The target is a PAS domain-containing protein from Alphaproteobacteria.

Target sequence: MIVTNRHTGADFRLPHADQVQVDTFPAESPVVALYRYWQSIVPEPGALPGRQHLDPLDIDTAAMPWMFFMDVLREADGTYDYLYRVVGTGNVALVGKDATGKRANDAFGRVHSAFVLGTFDQTVESAVPTFWIGGAPHERFGDIILHRALFPMAGDGRTVDMLLCIAVPWPVP

Starting minibinder sequence: SKKLRKIDKMIRKDVAKLYKKWKKLVKDGKMTRDELKKEVRKAKDALLKKLYALTDDPAIKEGIKPIVTVLLMLVYFAI

A model of the two together, with the target as the first chain:
């Protein structure tokens, strides 16, 4: 699969990435652990959890290196951008730099593709978790298979304003 | 490893005390978020130094670093 870096316009060759269901992942996957945590903080049926429902002390250690958070920025032209708020140290290693405090369209243009950013957009618009298996977004990790998941969050319970995310190499190094 | 899991419990216990303390100080207006950021950085450095003194195993030290770093980043974010 060839993907285009939104920031630089550069193309990458990536292994195929598929949207999957959570039961596709091994039970011991950090993706499953983080999904269970996200479910546990849902405040009521039909509502999304918000930033106010997070307790960092309840998040499984296995997810910590690979998780990241982004604020959703709704642009005037109706498109999305994302502001990295927390980036796990394993994620820094995958992409080669720490994007904390930077916009996704600016900070990782060379490593962010229309596909990867499209998965963020899909999760915002659908307001349900999305799960992905496929190649790493950075060419230096080109043979690595990633287990990815994106969990919508909403301070008001309905309008997605943040994504809780995980991208973990499988098997975990 | 079992050793890393034991150290993780120590980390979480220490961080739980800091989280409770900092959350109250910020809620009460006694600490700004800029001051919190500085305190979180100091606590990260101090906790890593403390925990690195408990082991000479490089693999354990490598496992400790993301736990302390990311957990404290999350605490800062959650407050």
């Amino acid at each position: 699969m060839i993907v285009t870096n939104r920031h630089t316009g550069a193309d990458f060759r990536l292994p195929h990435a598929d949207q999957v269901q959570v039961d596709t992942f091994p039970a011991e996957s950090p993706v499953v652990a983080l999904y269970r945590y996200w479910q546990s903080i849902v405040p009521e049926p039909g509502a999304l959890p918000g930033r106010q429902h997070l307790d960092p002390l309840d998040i499984d250690t296995a997810a910590m290196p690979w998780m990241f958070f982004m604020d959703v920025l709704r642009e005037a032209d109706g498109t999305y951008d994302y502001l990295y708020r927390v980036v796990g140290t394993g994620n820094v290693a995958l992409v080669g730099k720490d994007a904390t405090g930077k916009r996704a369209n600016d900070a990782f243009g060379r490593v962010h593709s229309a596909f990867v950013l499209g998965t963020f957009d899909q999760t915002v618009e659908s307001a349900v978790p999305t799960f992905w298996i496929g190649g790493a977004p950075h060419e230096r990790f080109g043979d690595i298979i990633l287990h990815r998941a994106l969990f919508p969050m909403a301070g008001d319970g309905r309008t997605v304003d943040m994504l809780l995310c995980i991208a973990v190499p499988w098997p975990v190094p | 490893s079992k050793k890393l899991r034991k150290i993780d419990k120590m980390i979480r216990k220490d961080v739980a005390k800091l989280y409770k303390k900092w959350k109250k100080l910020v809620k009460d207006g006694k600490m700004t978020r800029d001051e919190l950021k500085k305190e979180v950085r100091k606590a990260k450095d101090a906790l890593l130094k403390k925990l690195y003194a408990l082991t000479d195993d490089p693999a354990i030290k490598e496992g400790i670093k993301p736990i302390v770093t990311v957990l404290l980043m999350l605490v800062y974010f959650a407050i």

Every structure and binding outcome described here is a prediction, and none has been measured.

## Step 1: P66S, L74R and F77W

In the binder's third helix, P66 touches target P65, L74 sits against target P56, M64, M67, F69 and V86, and F77 lies among target R51, L54, F69, R85, V86 and M162. With all three replaced, predicted affinity falls sharply, and the starting design remains the running best. No reliable pose emerges. A charged arginine in the greasy site around binder position 74 is a plausible cause, though no change is isolated.

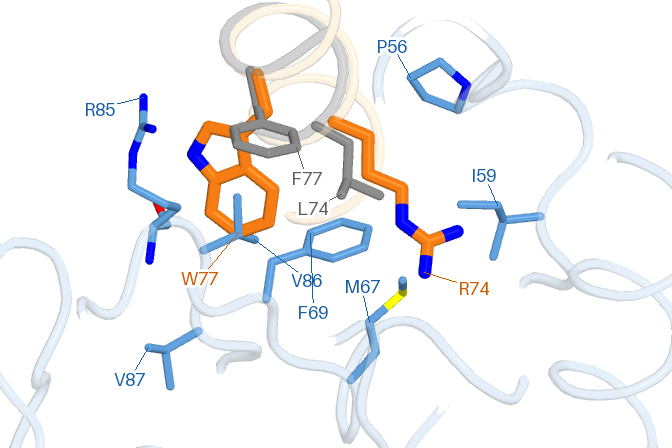
Binder F77W and L74R, laid onto the earlier pose near target P56, M67, F69 and V86, with old side chains gray, new ones orange and target residues blue. Each close-up shows one of several predicted models, with close polar atoms joined by dashes; the text follows the consensus of the predictions, so the two can differ.

## Step 2: Y19F, V70A and M73E

Binder Y19, in the first helix, rests on target P56; V70 meets target M64 and G88, and M73 meets V86. The combination is predicted to be harmful. F19 keeps its contact, but A70 reaches only M64 and E73 finds no stable partner. Binder P66 and L74 also lose target P65 and V86, respectively. Thinner hydrophobic packing may explain the result.

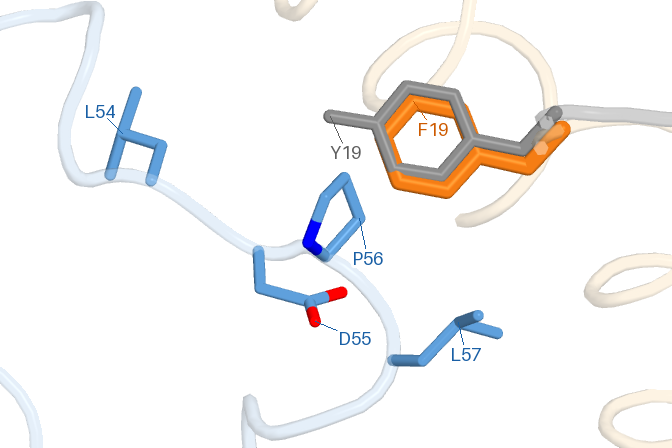
Binder Y19F beside target L54, D55, P56 and L57.

## Step 3: I67T

Binder I67, in the third helix, lies against target T61. The threonine variant is less likely to bind, by the model. T67 still touches T61, so the loss may come from offering it a smaller, more polar surface.

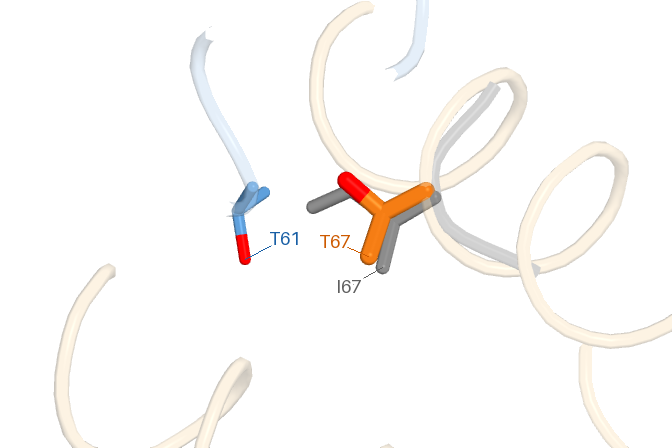
Binder I67T beside target T61.

## Step 4: R12K, Y19W and P66L

Binder R12, in the first helix, hydrogen-bonds to target T61 and the backbone of L57 and I59, while Y19 and P66 touch target P56 and P65. Together the changes are predicted to be severely damaging. K12 keeps the backbone bonds but misses T61, and binder L74 loses target M64. W19 stays on P56, and L66 touches P65 and T89. Lysine's more limited hydrogen bonding could contribute, but the other changes may share the blame.

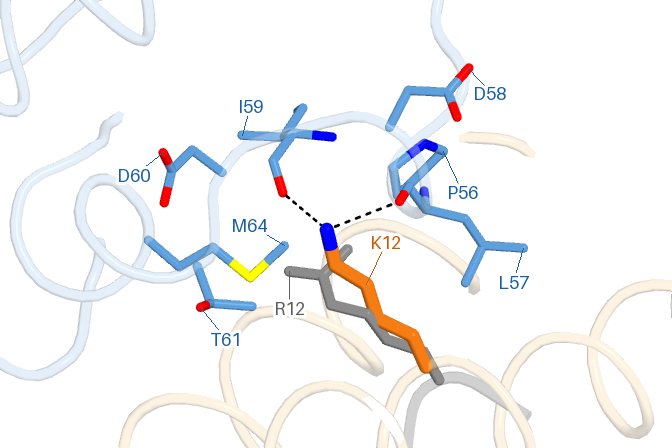
Binder R12K beside target L57, I59, T61 and their neighbours.

## Step 5: V70L

Binder V70 sits against target M64 and G88. Leucine here makes the design far less likely to bind, by the model. The complex cannot be placed with confidence, suggesting that leucine's shape fits poorly where the compact valine sat.

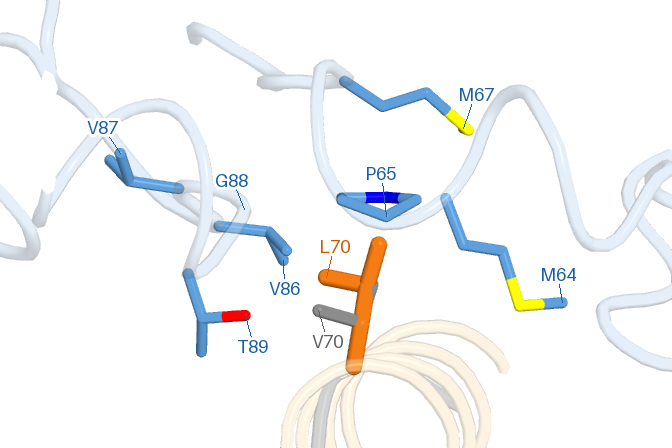
Binder V70L among target M64, M67, G88 and T89.

## Step 6: P66K, T69P and V70E

These third-helix binder residues touch target P65 (P66), T89 (T69), and M64 and G88 (V70). Predicted affinity drops steeply, and no dependable pose is found. Proline may disrupt the helix, and glutamate would put a charge against a largely nonpolar surface; their effects cannot be separated from that of the lysine.

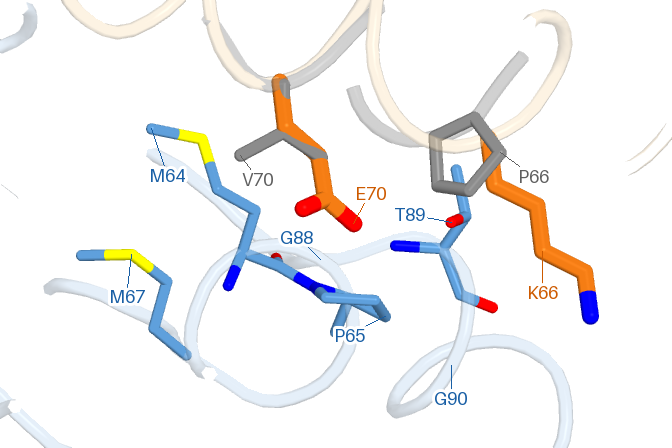
Binder V70E and P66K, laid onto the earlier pose near target M64, P65, G88 and T89.

## Step 7: I67H

Histidine replaces binder I67, which contacts target T61. The change is predicted to be harmful. H67 keeps that contact, but binder L74 loses target V86. As with threonine, a more polar side chain seems a poor substitute for isoleucine.

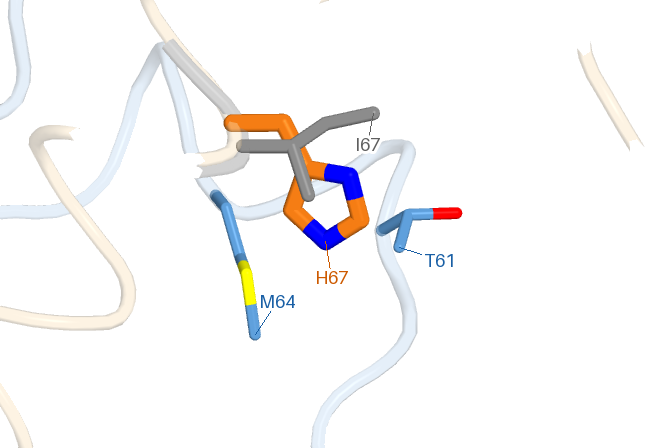
Binder I67H beside target T61 and M64.

## Step 8: A16R

Binder A16, in the first helix, only grazes target L57. Predicted affinity rises with arginine, and this design becomes the running best. R16 lies along L57 and forms salt bridges with target D55 and D58. Reaching this acidic pair probably outweighs the contact lost between binder L74 and target M64.

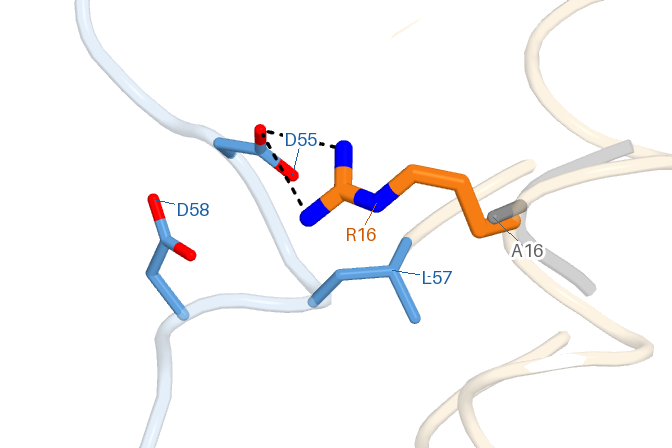
Binder A16R beside target D55, L57 and D58.

## Step 9: R16E, P66K and F77V

Binder R16 pairs with target D55 and D58, and P66 now just brushes target P65 and T89. F77 contacts target R51, F69, R85, V86 and M162. The model finds the variant much less likely to bind, and gives it no trustworthy pose. Glutamate would face two like charges and valine would leave much of the phenylalanine's site empty, so either could contribute.

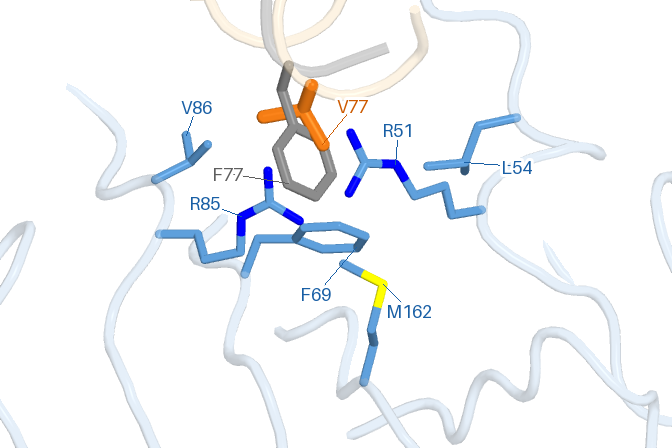
Binder F77V among target R51, F69, R85, V86 and M162.

## Step 10: V75L

Binder V75, in the third helix, rests on target P56. Leucine is predicted to be highly damaging. Although larger, L75 makes only glancing contact with P56, and the contacts alone do not explain so great a loss.

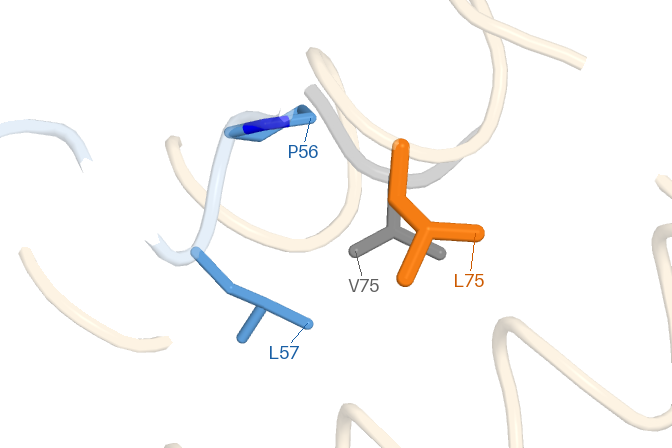
Binder V75L beside target P56 and L57.

## Step 11: V70A, L71A and F77Y

Binder V70 touches target M64, G88 and T89, L71 touches P56, L57 and M64, and F77 fills its site by target F69 and V86. Predicted affinity falls a long way, leaving no reliable pose. The two alanines remove hydrophobic bulk from the centre of the interface, which may be enough regardless of the tyrosine's added hydroxyl.

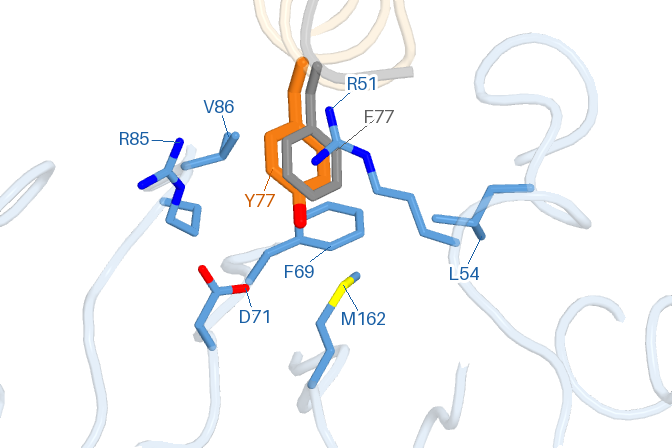
Binder F77Y among target R51, F69, D71, R85 and V86.

## Step 12: P66V

Binder P66 has only marginal contact with target P65 and T89. Valine is predicted to be helpful and joins R16 in the running best. V66 sits firmly against P65, although binder D8 stops packing against target T61 and V70 loses target G88. A compact nonpolar side chain plausibly covers the target's proline ring better.

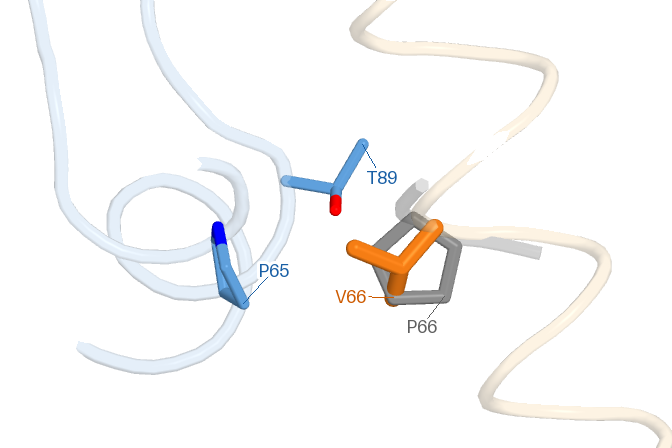
Binder P66V beside target P65 and T89.

## Step 13: R12Y

Binder R12 lies on target L57 and hydrogen-bonds to T61 and the backbone of L57 and I59. With tyrosine, the design is far less likely to bind, by the model. Y12 touches L57 and T61 but retains only the bond to I59. Binder D8, I67 and V70 gain packing contacts, which apparently cannot replace arginine's hydrogen-bond network.

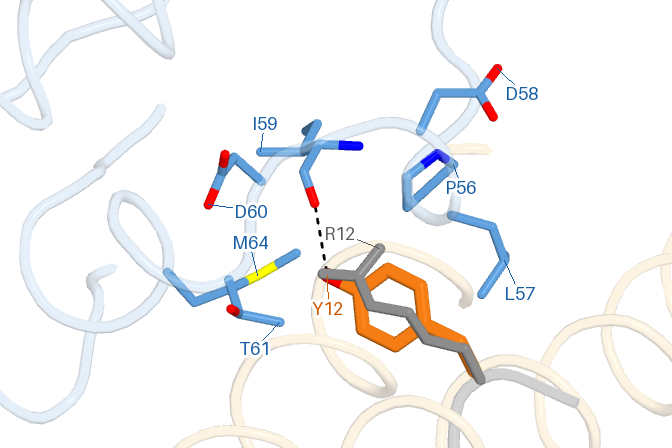
Binder R12Y beside target L57, I59, T61 and their neighbours.

## Step 14: M73K

Binder M73, in the third helix, lies against target V86. Lysine is predicted to be tolerated, with about the same outcome, so the running best keeps methionine. K73 still touches V86 and adds a hydrogen bond to the backbone of target V87 and a salt bridge with D98. The cost of taking the charge out of water may offset these bonds.

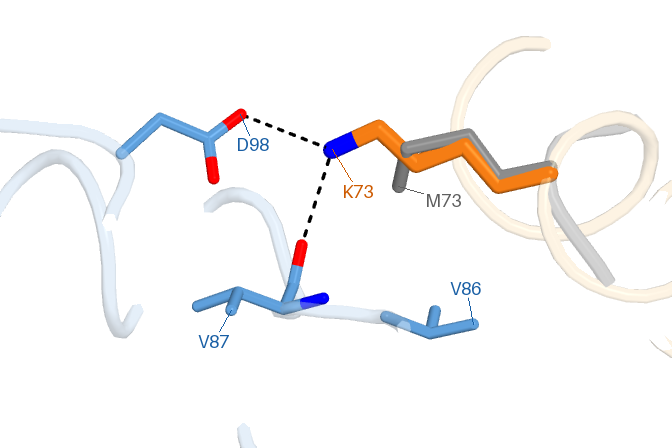
Binder M73K beside target V86, V87 and D98.

## Step 15: M73K, L74A and A78M

Binder M73 touches target V86, L74 touches P56, M67 and F69, and A78 touches P56. This set is predicted to be advantageous, and all three changes enter the running best. K73 again bonds to target V87 and D98, A74 keeps only P56, and M78 spreads across R51, L54 and P56. Binder V66 gains target M64, while Y19, L71 and V75 lose P56.

Since M73K alone is neutral, the gain probably involves the other changes. A smaller residue at 74 and a longer one at 78 may let the helix settle differently, but neither is tested alone.

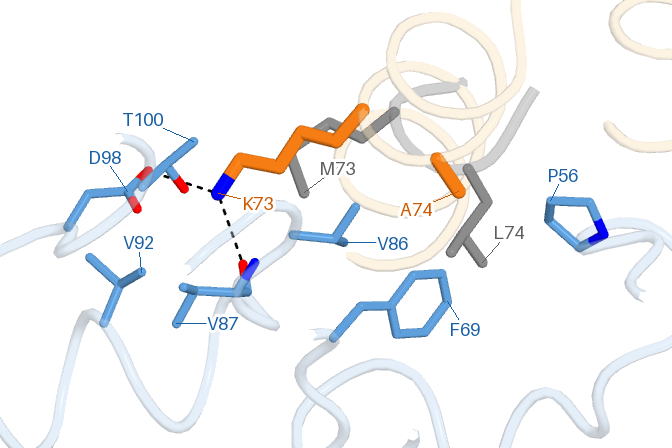
Binder L74A and M73K near target P56, F69, V86, V87 and D98.

## Step 16: D8L, V70W and K73G

Binder D8, in the first helix, hydrogen-bonds to target T61, V70 touches target M64, and K73 bonds to V87 and D98. Predicted affinity falls. W70 contacts target P56, M64, M67, F69 and V86, the surface L74 originally covered, and hydrogen-bonds to the backbone of M64. However, L8 merely packs against T61, binder R12 loses its bond to T61, and G73 scarcely reaches V86. Lost polar bonds and a helix-weakening glycine may outweigh the new packing; tryptophan's own effect is unresolved.

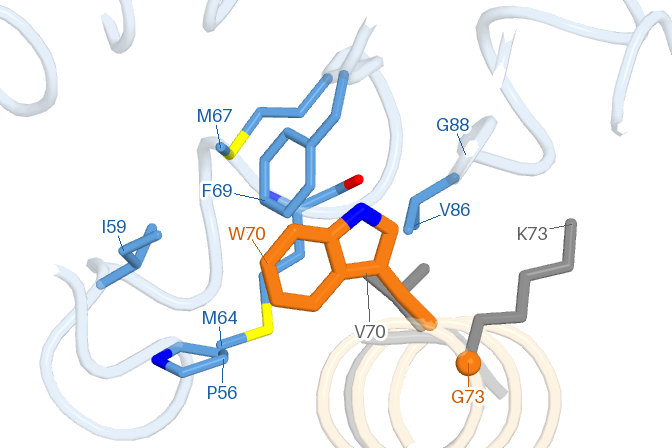
Binder V70W and K73G near target P56, M64, M67, F69 and V86.

## Step 17: V70L

Binder V70, now in a design with alanine at 74, contacts target M64. Leucine is again predicted to be very harmful. L70 reaches target M64 and M67, but binder V66 loses M64. Tryptophan can be accommodated in this background, so leucine's shape is a likelier problem than size alone.

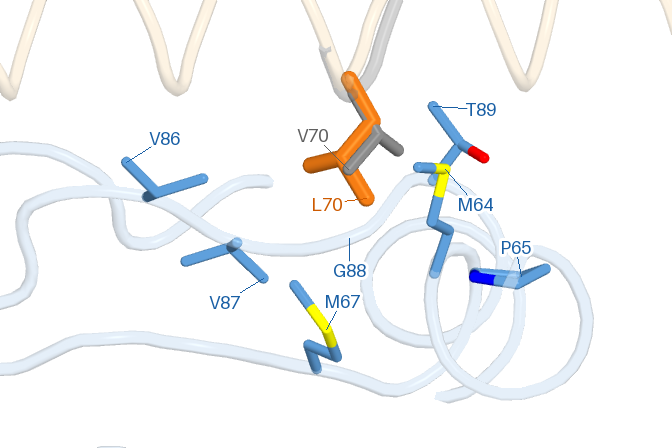
Binder V70L among target M64, P65, M67 and V86.

## What the predictions favor

The best design overall comes from step 15 and carries A16R, P66V, M73K, L74A and A78M. It has a confidently modelled interface and is far more likely to bind than the starting design, by the model.

Final sequence: SKKLRKIDKMIRKDVRKLYKKWKKLVKDGKMTRDELKKEVRKAKDALLKKLYALTDDPAIKEGIKVIVTVLLKAVYFMI

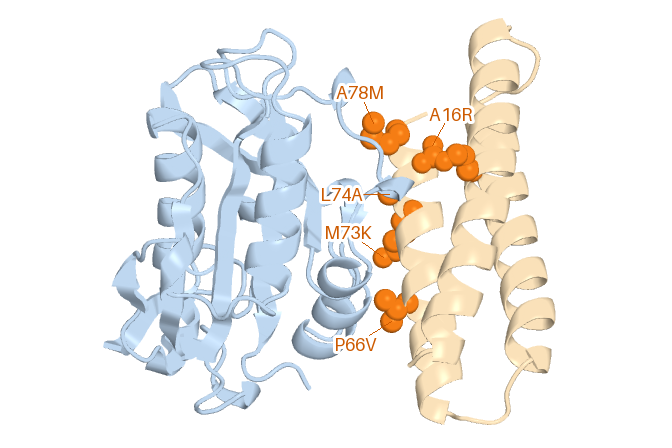
The final complex, with the target pale blue, the binder pale orange and side chains that differ from the start shown as orange spheres.

On the binder's first helix, the predictions favor arginine at 12, bonding to target T61 and the backbone of L57 and I59, and arginine at 16, pairing with target D55 and D58. Binder D8 adds a bond to T61, while V15 and Y19 cover target L57.

On the third helix, they favor closely fitted nonpolar side chains: valine at 66 and 70, isoleucine at 67 and leucine at 71, against target L57, T61, M64 and P65. Binder F77 occupies the site around target F69, V86 and M162, though it is never changed alone. Alanine at 74 and methionine at 78, both beside target P56, are favored in combination with lysine at 73, which reaches target D98 but is neutral by itself.

The clearest changes to avoid are tyrosine at binder position 12, threonine or histidine at 67, and leucine at 70 or 75. Acidic residues at 16, 70 or 73, arginine at 74 and proline at 69 are also suspect, although they appear only alongside other changes.